# Side-chain substitutions in a minibinder against a MarR regulator

The target is a MarR DNA-binding transcription regulator from Actinomycetes, or possibly one domain of it.

Target sequence: MNKTIADHPEEFRYLILALQRQGNRQLNNLFAQLDLTNSQAEAIEVIGAYGPMSTREVGDYLVCESGSPSRLLTTLASKGLTITSQSTTDKRATLHALTPAGREMVAAITNLKKNFDDSIGDALTHALSAHPEDILTQLTCLLTDPSLSAAMKKRYPHLFDKL

Starting minibinder, 63 residues: DLFKKLRELFGSPEKAIRGIVIFFKAYKALLQGDPEYKKIIEEAAKENPEAAKEMLEYLEKKR

Predicted starting complex, target first:
Amino acid sequence: MNKTIADHPEEFRYLILALQRQGNRQLNNLFAQLDLTNSQAEAIEVIGAYGPMSTREVGDYLVCESGSPSRLLTTLASKGLTITSQSTTDKRATLHALTPAGREMVAAITNLKKNFDDSIGDALTHALSAHPEDILTQLTCLLTDPSLSAAMKKRYPHLFDKL
Amino acid sequence: DLFKKLRELFGSPEKAIRGIVIFFKAYKALLQGDPEYKKIIEEAAKENPEAAKEMLEYLEKKR
């Protein structure tokens, strides 16, 4: 029976962790040209799609930021990308919405991300074709960060044998 | 829509991204009260006067 990934749960778990750290490094580097972190870019996109929304609601959507986003949201407001108002239904709730400048930043983020997302799609297409039933090797193909690749290779050298 | 206009004027999304970076540098300076904020656009976009004009007009609307 086909149980290859289910037989290697530790390798899978560390591949997911390594790919998450790689993606965060790559997106922080990409958005630095917009003077944004990856978490700030995510928050701007979430507020653009679902706002106006409270601080708590923003926190509930964020994947790239743990804990309360209060400091993150204060920074976005100081950059003129968001504006705050008082909720009409809960006087103690602060609502966040994009400014017109914030909406222009969403457009920039979307365009900048497209090349990043297309590159991942291309790498996935190649990995699926080259290793059609070997999901661990498929995931390993996506790992290109030199330090993370080196760490994974030291622990699980066989993941890299077919590359 | 500033990003769309910059894309048309520069002819590429990559150059439009660089234009947006220039715009947000000037916008940040404006928010901080720097009286020289327009020079950021004028110096960085001097080779494309129409793009500089669009960015400056957009900033004027925000005042």

The site centers on the target's helical stretch from P100 to L112, with Q33, L34, D35 and the segment from K79 to L81 alongside. It combines small alanines, larger nonpolar side chains and polar or charged groups.

All structures and outcomes here come from calculation, and none has been checked by measurement. Each candidate is compared with the template, the best design so far, and its substitutions carry forward only if it is predicted to bind better. The first template is the starting design, which has no reliable placement on the target and so no assignable contacts.

## F to V at position 3

F3, in the binder's first helix, gives way to a smaller, branched side chain. Predicted binding is essentially unchanged. The candidate also lacks a reliable placement, and the template stays.

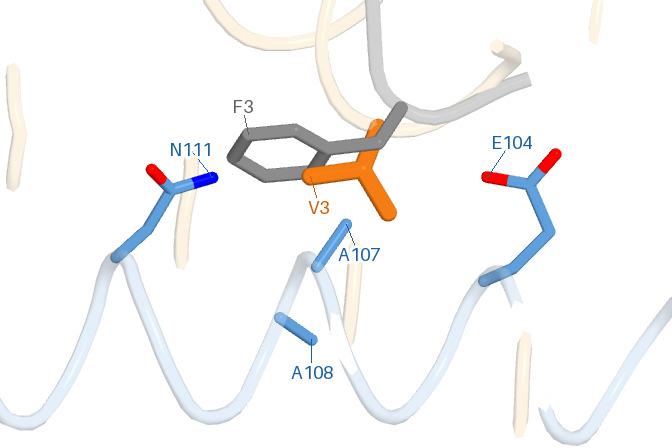
F to V at position 3, with the old side chain gray, the new one orange, and target E104, A107, A108 and N111 blue. The close-ups each come from a single predicted structure, whose polar contacts are dashed; the text follows the consensus of the predictions, so the two can differ.

## Y to L at position 27 and K to M at position 62

Binder Y27 in helix 2 and K62 in helix 4 both become nonpolar. The calculation disfavors the pair. With no dependable contacts, neither substitution can be singled out.

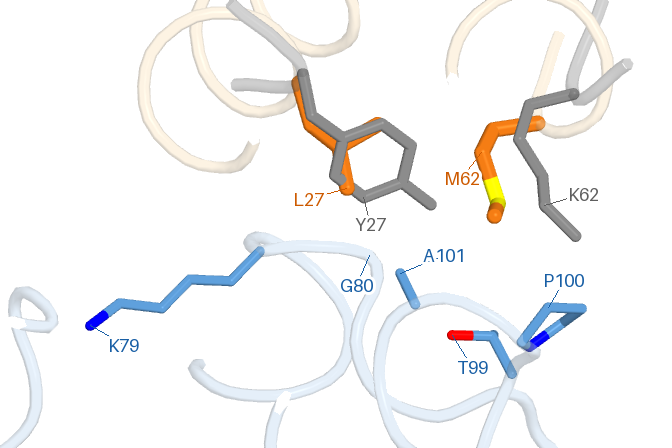
Y to L at position 27 and K to M at position 62, with target K79, G80, T99, P100 and A101.

## I to T at position 20, F to W at position 24 and Y to W at position 58

Binder helix 2 gains a hydroxyl and a larger ring, while helix 4 trades a phenol for an indole. This candidate is predicted to bind worse. Its orientation is uncertain, leaving the cause open.

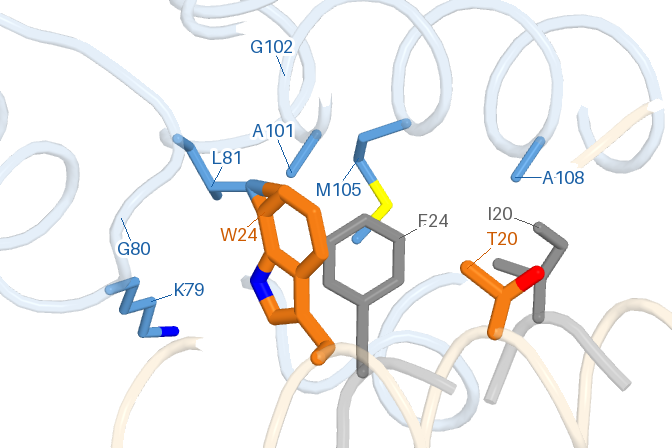
F to W at position 24 and I to T at position 20, with target residues including L81, A101, M105 and A108.

## F to L at position 3

Leucine keeps binder position 3 hydrophobic but removes its ring. Predicted binding is reduced. No trustworthy contacts explain why leucine fares differently from valine.

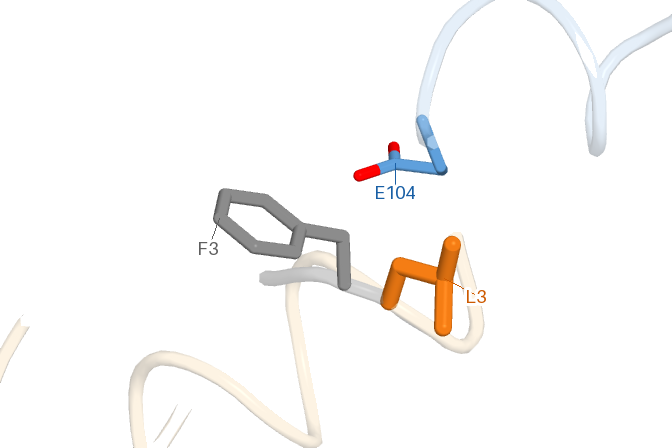
F to L at position 3 near target E104, with the old binder laid onto the new pose.

## F to Y at position 24

This substitution adds a hydroxyl to the ring of binder F24. It is predicted to be deleterious. Burying a hydroxyl can be costly, but without a settled complex that explanation is conjecture.

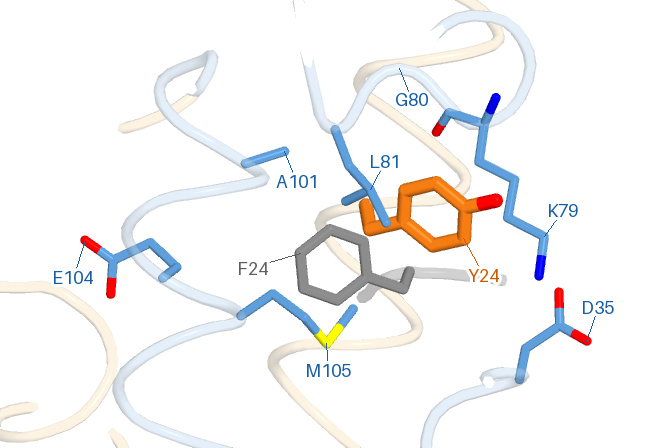
F to Y at position 24, with target residues including L81, A101, E104 and M105.

## L to R at position 2 and V to Y at position 21

A positive charge enters binder helix 1, and a bulky ring enters helix 2. The combination is predicted to bind worse, for reasons its unresolved interface cannot reveal.

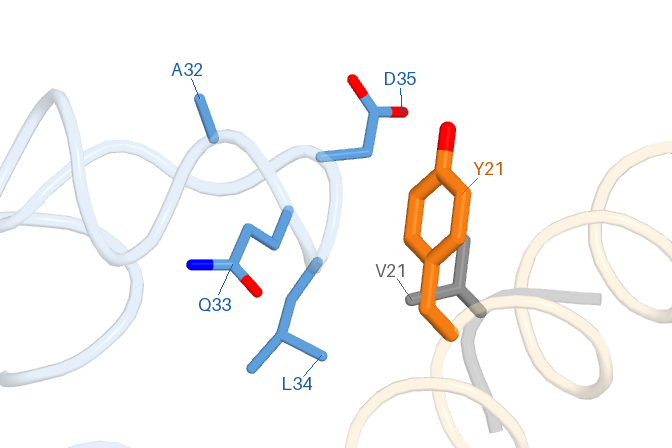
V to Y at position 21, with target A32, Q33, L34 and D35.

## D to S at position 1, Y to D at position 58 and K to R at position 62

The binder's first residue loses its acid group, while helix 4 gains one and exchanges one basic residue for another. Predicted binding is reduced, with no reliable contacts to show why.

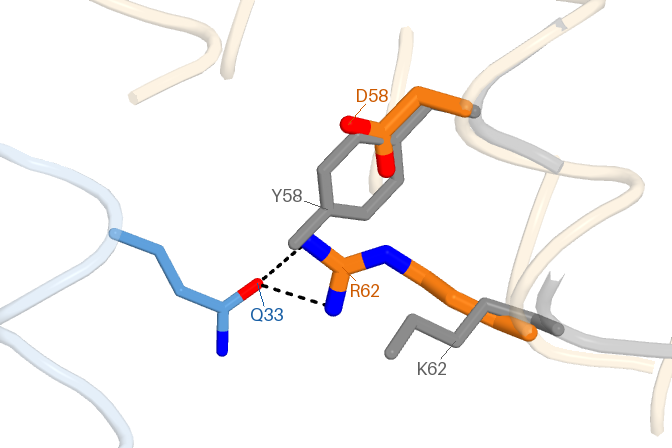
Y to D at position 58 and K to R at position 62, with target Q33 and the old binder laid onto the new pose.

## Y to Q at position 27

A flexible, neutral amide replaces the ring of binder Y27. This is disfavored by the calculation. Glutamine can form hydrogen bonds, but no partner on the target can be assigned.

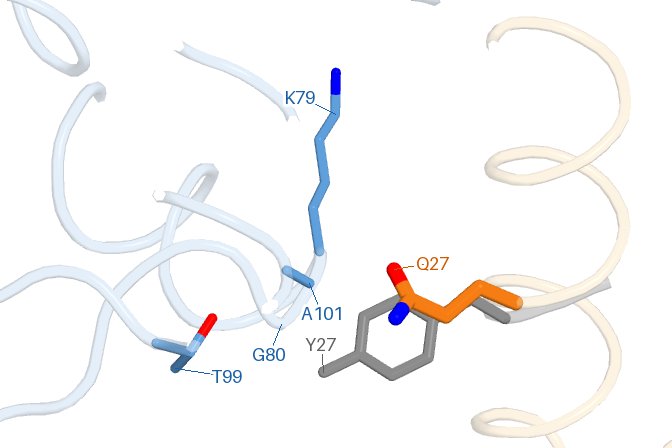
Y to Q at position 27, with target K79, G80, T99 and A101.

## D to K at position 1 and K to H at position 28

The side-chain charge at binder position 1 reverses, and K28 in helix 2 becomes a mostly neutral histidine. The pair is predicted to be deleterious. Placement remains uncertain, as does the cause.

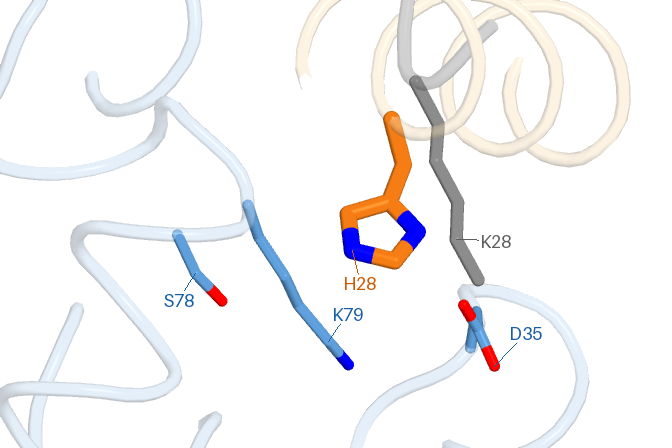
K to H at position 28, with target D35, S78 and K79.

## Y to F at position 27

Binder Y27 keeps its ring and loses its hydroxyl. Predicted binding is reduced. The hydroxyl may contribute something, although neither complex is defined well enough to say what.

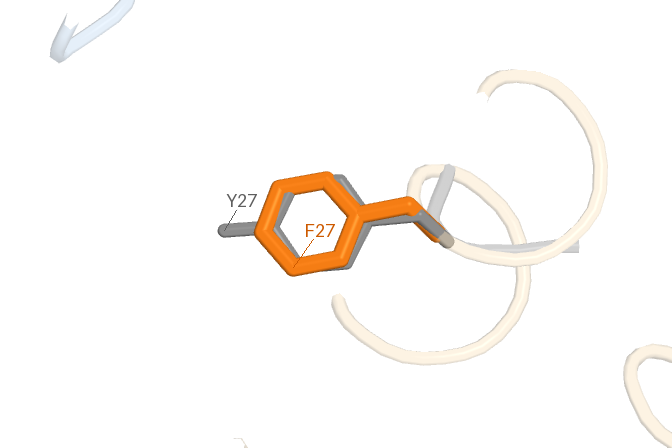
Y to F at position 27, with the old binder laid onto the new pose and no target residue close enough to draw.

## L to V at position 2, K to E at position 28 and K to Q at position 62

These substitutions shorten L2 and make the binder more negative. The candidate is predicted to bind worse. It has no clear interface to interpret, and the starting design remains the template.

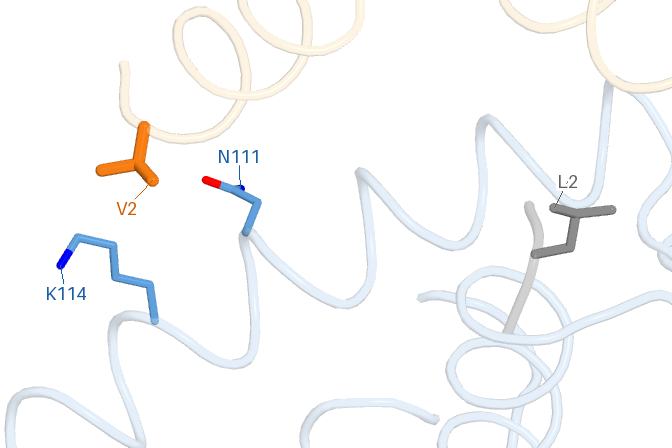
L to V at position 2, with target N111 and K114 and the old binder laid onto the new pose.

## Y to R at position 27

Binder Y27, which has no assignable partner, becomes a long, positively charged residue. Predicted binding is greatly improved, and this candidate becomes the template.

The binder now takes a defined position, with R27 hydrogen bonding to the backbone of target K79 and G80. Arginine probably suits this spot because it carries several hydrogen-bond donors on a flexible arm that can reach backbone carbonyls. Leucine and phenylalanine side chains have no donors, glutamine is shorter and neutral, and tyrosine holds its hydroxyl on a rigid ring.

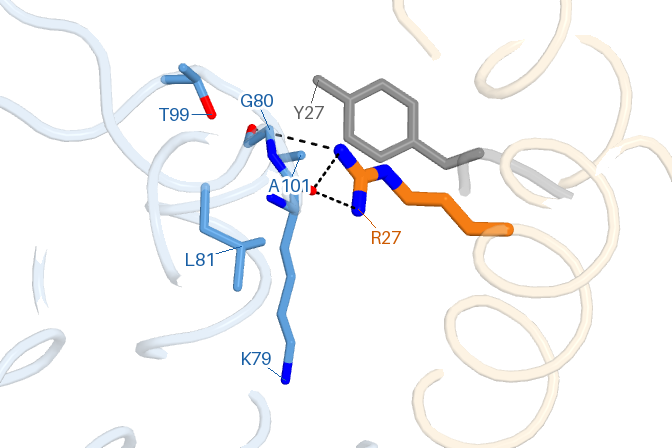
Y to R at position 27, with target K79, G80, L81, T99 and A101.

## F to Y at position 3, F to I at position 24 and K to L at position 62

In the template, F3 rests against target A107 and N111 and makes a backbone hydrogen bond to E104. Binder F24 lies against target L34, E104 and M105, while binder K62 has no consistent partner on the target.

Replacing all three greatly reduces predicted binding, and the defined placement is lost. Disturbed packing at either phenylalanine is a plausible cause, but this candidate cannot separate them.

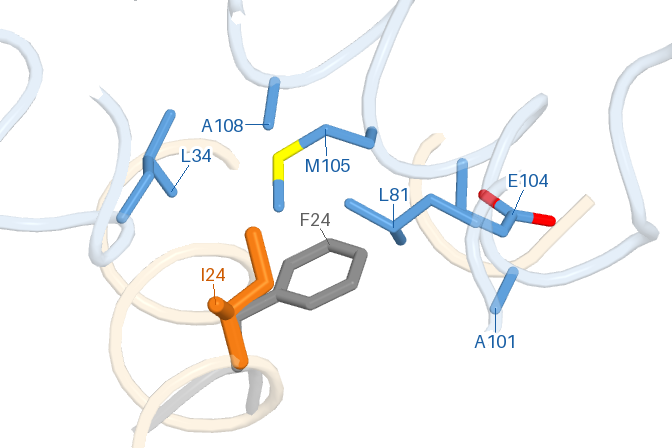
F to I at position 24, laid onto the template's pose, with target residues including L34, E104, M105 and A108.

## D to M at position 1 and F to W at position 3

Binder D1 only grazes target E104, while F3 contacts target A107 and N111 and hydrogen bonds to E104 through its backbone. The two substitutions are favored by the calculation, and both enter the template.

M1 now lies against E104, and W3 keeps the partners of F3. Elsewhere, binder Y58 gains a hydrogen bond to the backbone of target A101. Methionine may relieve repulsion between two acids, and tryptophan may cover more of the target helix, but their shares are unknown.

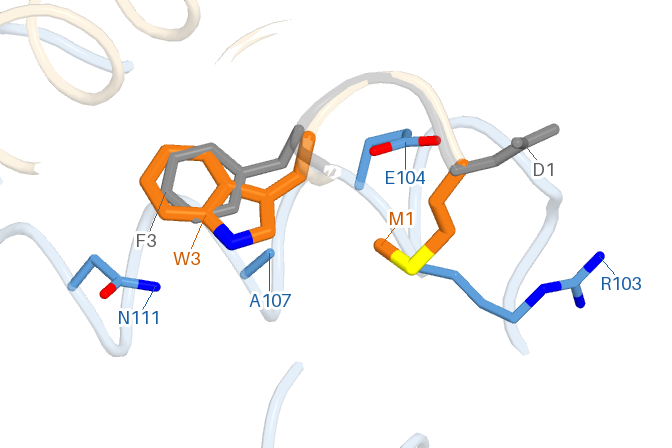
F to W at position 3 and D to M at position 1, with target R103, E104, A107 and N111.

## I to T at position 17, R to K at position 18 and Y to W at position 58

In binder helix 2, I17 touches target N111 and L112, and R18 makes no persistent target contact. Binder Y58 hydrogen bonds to the backbone of target P100 and A101 and leans on E104. The set is predicted to be beneficial, and all three substitutions carry forward.

T17 keeps the same neighbors, and K18 likewise has no steady partner. W58 gives up the hydrogen bonds and packs against P100, A101 and E104. Its broader ring may more than repay that loss, though no substitution is tested alone here. Its earlier appearance in a disfavored candidate involves different companions and a binder without R27.

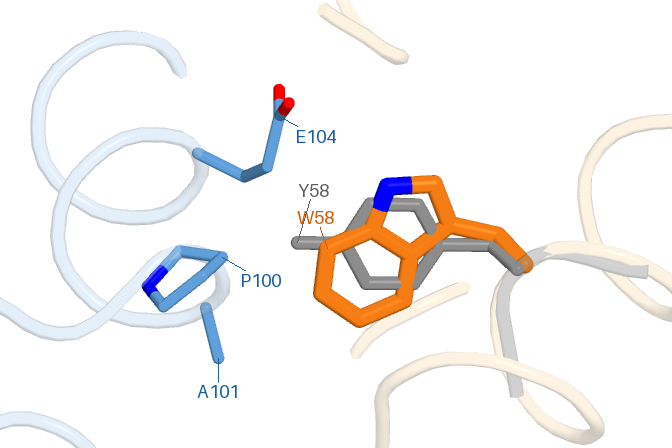
Y to W at position 58, with target P100, A101 and E104.

## F to I at position 24

Binder F24 now sits among target L34, E104, M105 and A108. With isoleucine as the only change, the candidate is predicted to bind far worse.

The binder can no longer be placed reliably. Since both residues are hydrophobic, shape is the likely issue: a short, branched side chain probably cannot fill the space occupied by the flat ring.

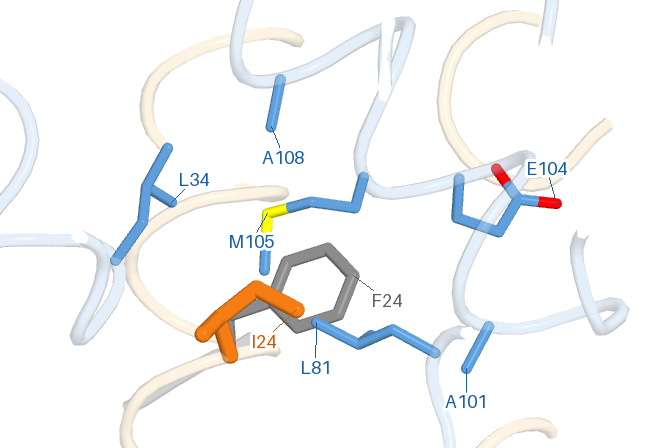
F to I at position 24, laid onto the template's pose, with target L34, L81, A101, E104, M105 and A108.

## F to I at position 24 and L to V at position 31

Binder F24 has those same partners, while L31, farther along helix 2, just brushes target K79. The calculation strongly disfavors this pair, and no defined interface remains. Isoleucine at position 24 produces a large loss by itself, so the result says little about valine except that it offers no rescue.

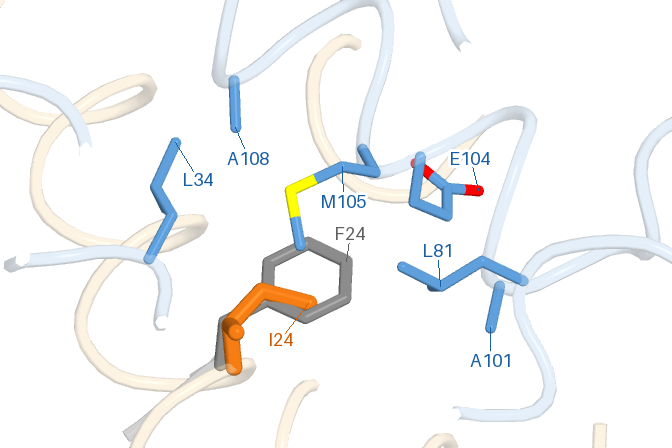
F to I at position 24 in this candidate, laid onto the template's pose, with target residues including L34, M105 and A108.

## W to F at position 3, F to W at position 24 and K to E at position 25

Binder W3 contacts target E104, A107 and N111, and F24 nestles against target L34, E104, M105 and A108. Its helix 2 neighbor K25 lightly touches target Q33. Predicted binding is greatly reduced, and the template is kept.

The candidate's placement is uncertain. Phenylalanine at position 3 is compatible with a defined complex in an earlier template, so crowding by W24 or the charge reversal at position 25 seems the likelier cause. Neither is isolated.

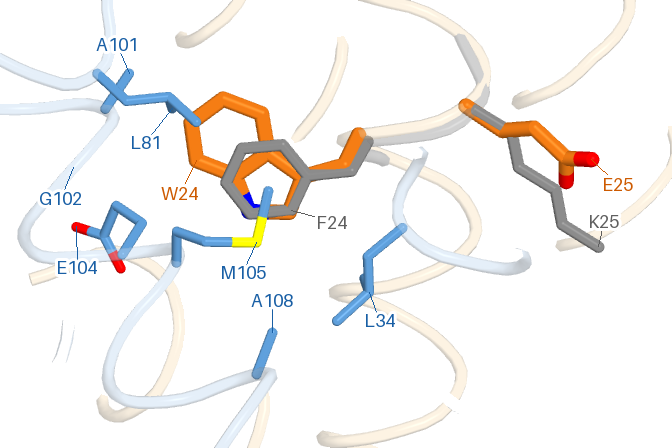
F to W at position 24 and K to E at position 25, laid onto the template's pose, with target residues including L34, E104, M105 and A108.

## The resulting design and what the target wants

Best design overall: MLWKKLRELFGSPEKATKGIVIFFKARKALLQGDPEYKKIIEEAAKENPEAAKEMLEWLEKKR

It differs from the start by M1, W3, T17, K18, R27 and W58. It is predicted to bind far better, with a confidently modelled interface.

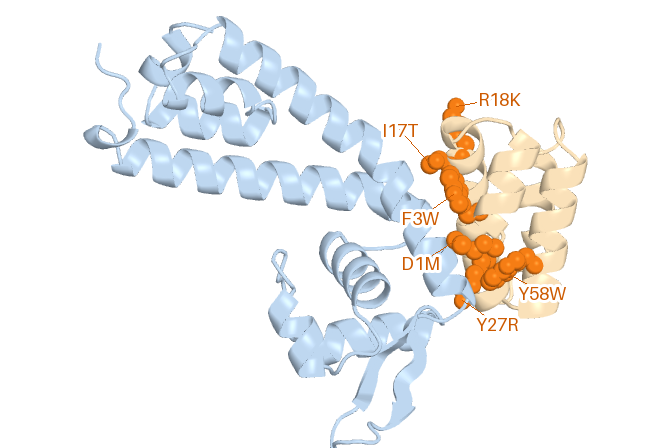
The whole final complex, with the target pale blue, the binder pale orange and side chains that differ from the start as orange spheres.

The predictions most clearly favor two residues on binder helix 2. Position 27 calls for arginine, which reaches the backbone of target K79 and G80. Position 24 calls for phenylalanine, whose ring fits against target L34, E104, M105 and A108.

The same helix supplies modestly sized side chains for packing: T17 against target N111 and L112, I20 against A108, and V21 against Q33, L34 and L112. Binder K28 adds a salt bridge to target D35. None of these positions is varied alone, so their preferences are less certain.

Around this core, the predictions favor large, mostly nonpolar side chains, on evidence from combined substitutions. Binder M1 and L2 lie against target E104, which also hydrogen bonds to the backbone of binder L2 and W3. The W3 ring covers target A107 and N111, and binder W58 covers target P100, A101 and E104.

The calculations argue against tyrosine, leucine, phenylalanine or glutamine in place of R27. At position 24, they argue strongly against isoleucine and, on weaker evidence, against enlarging the ring to tyrosine or tryptophan.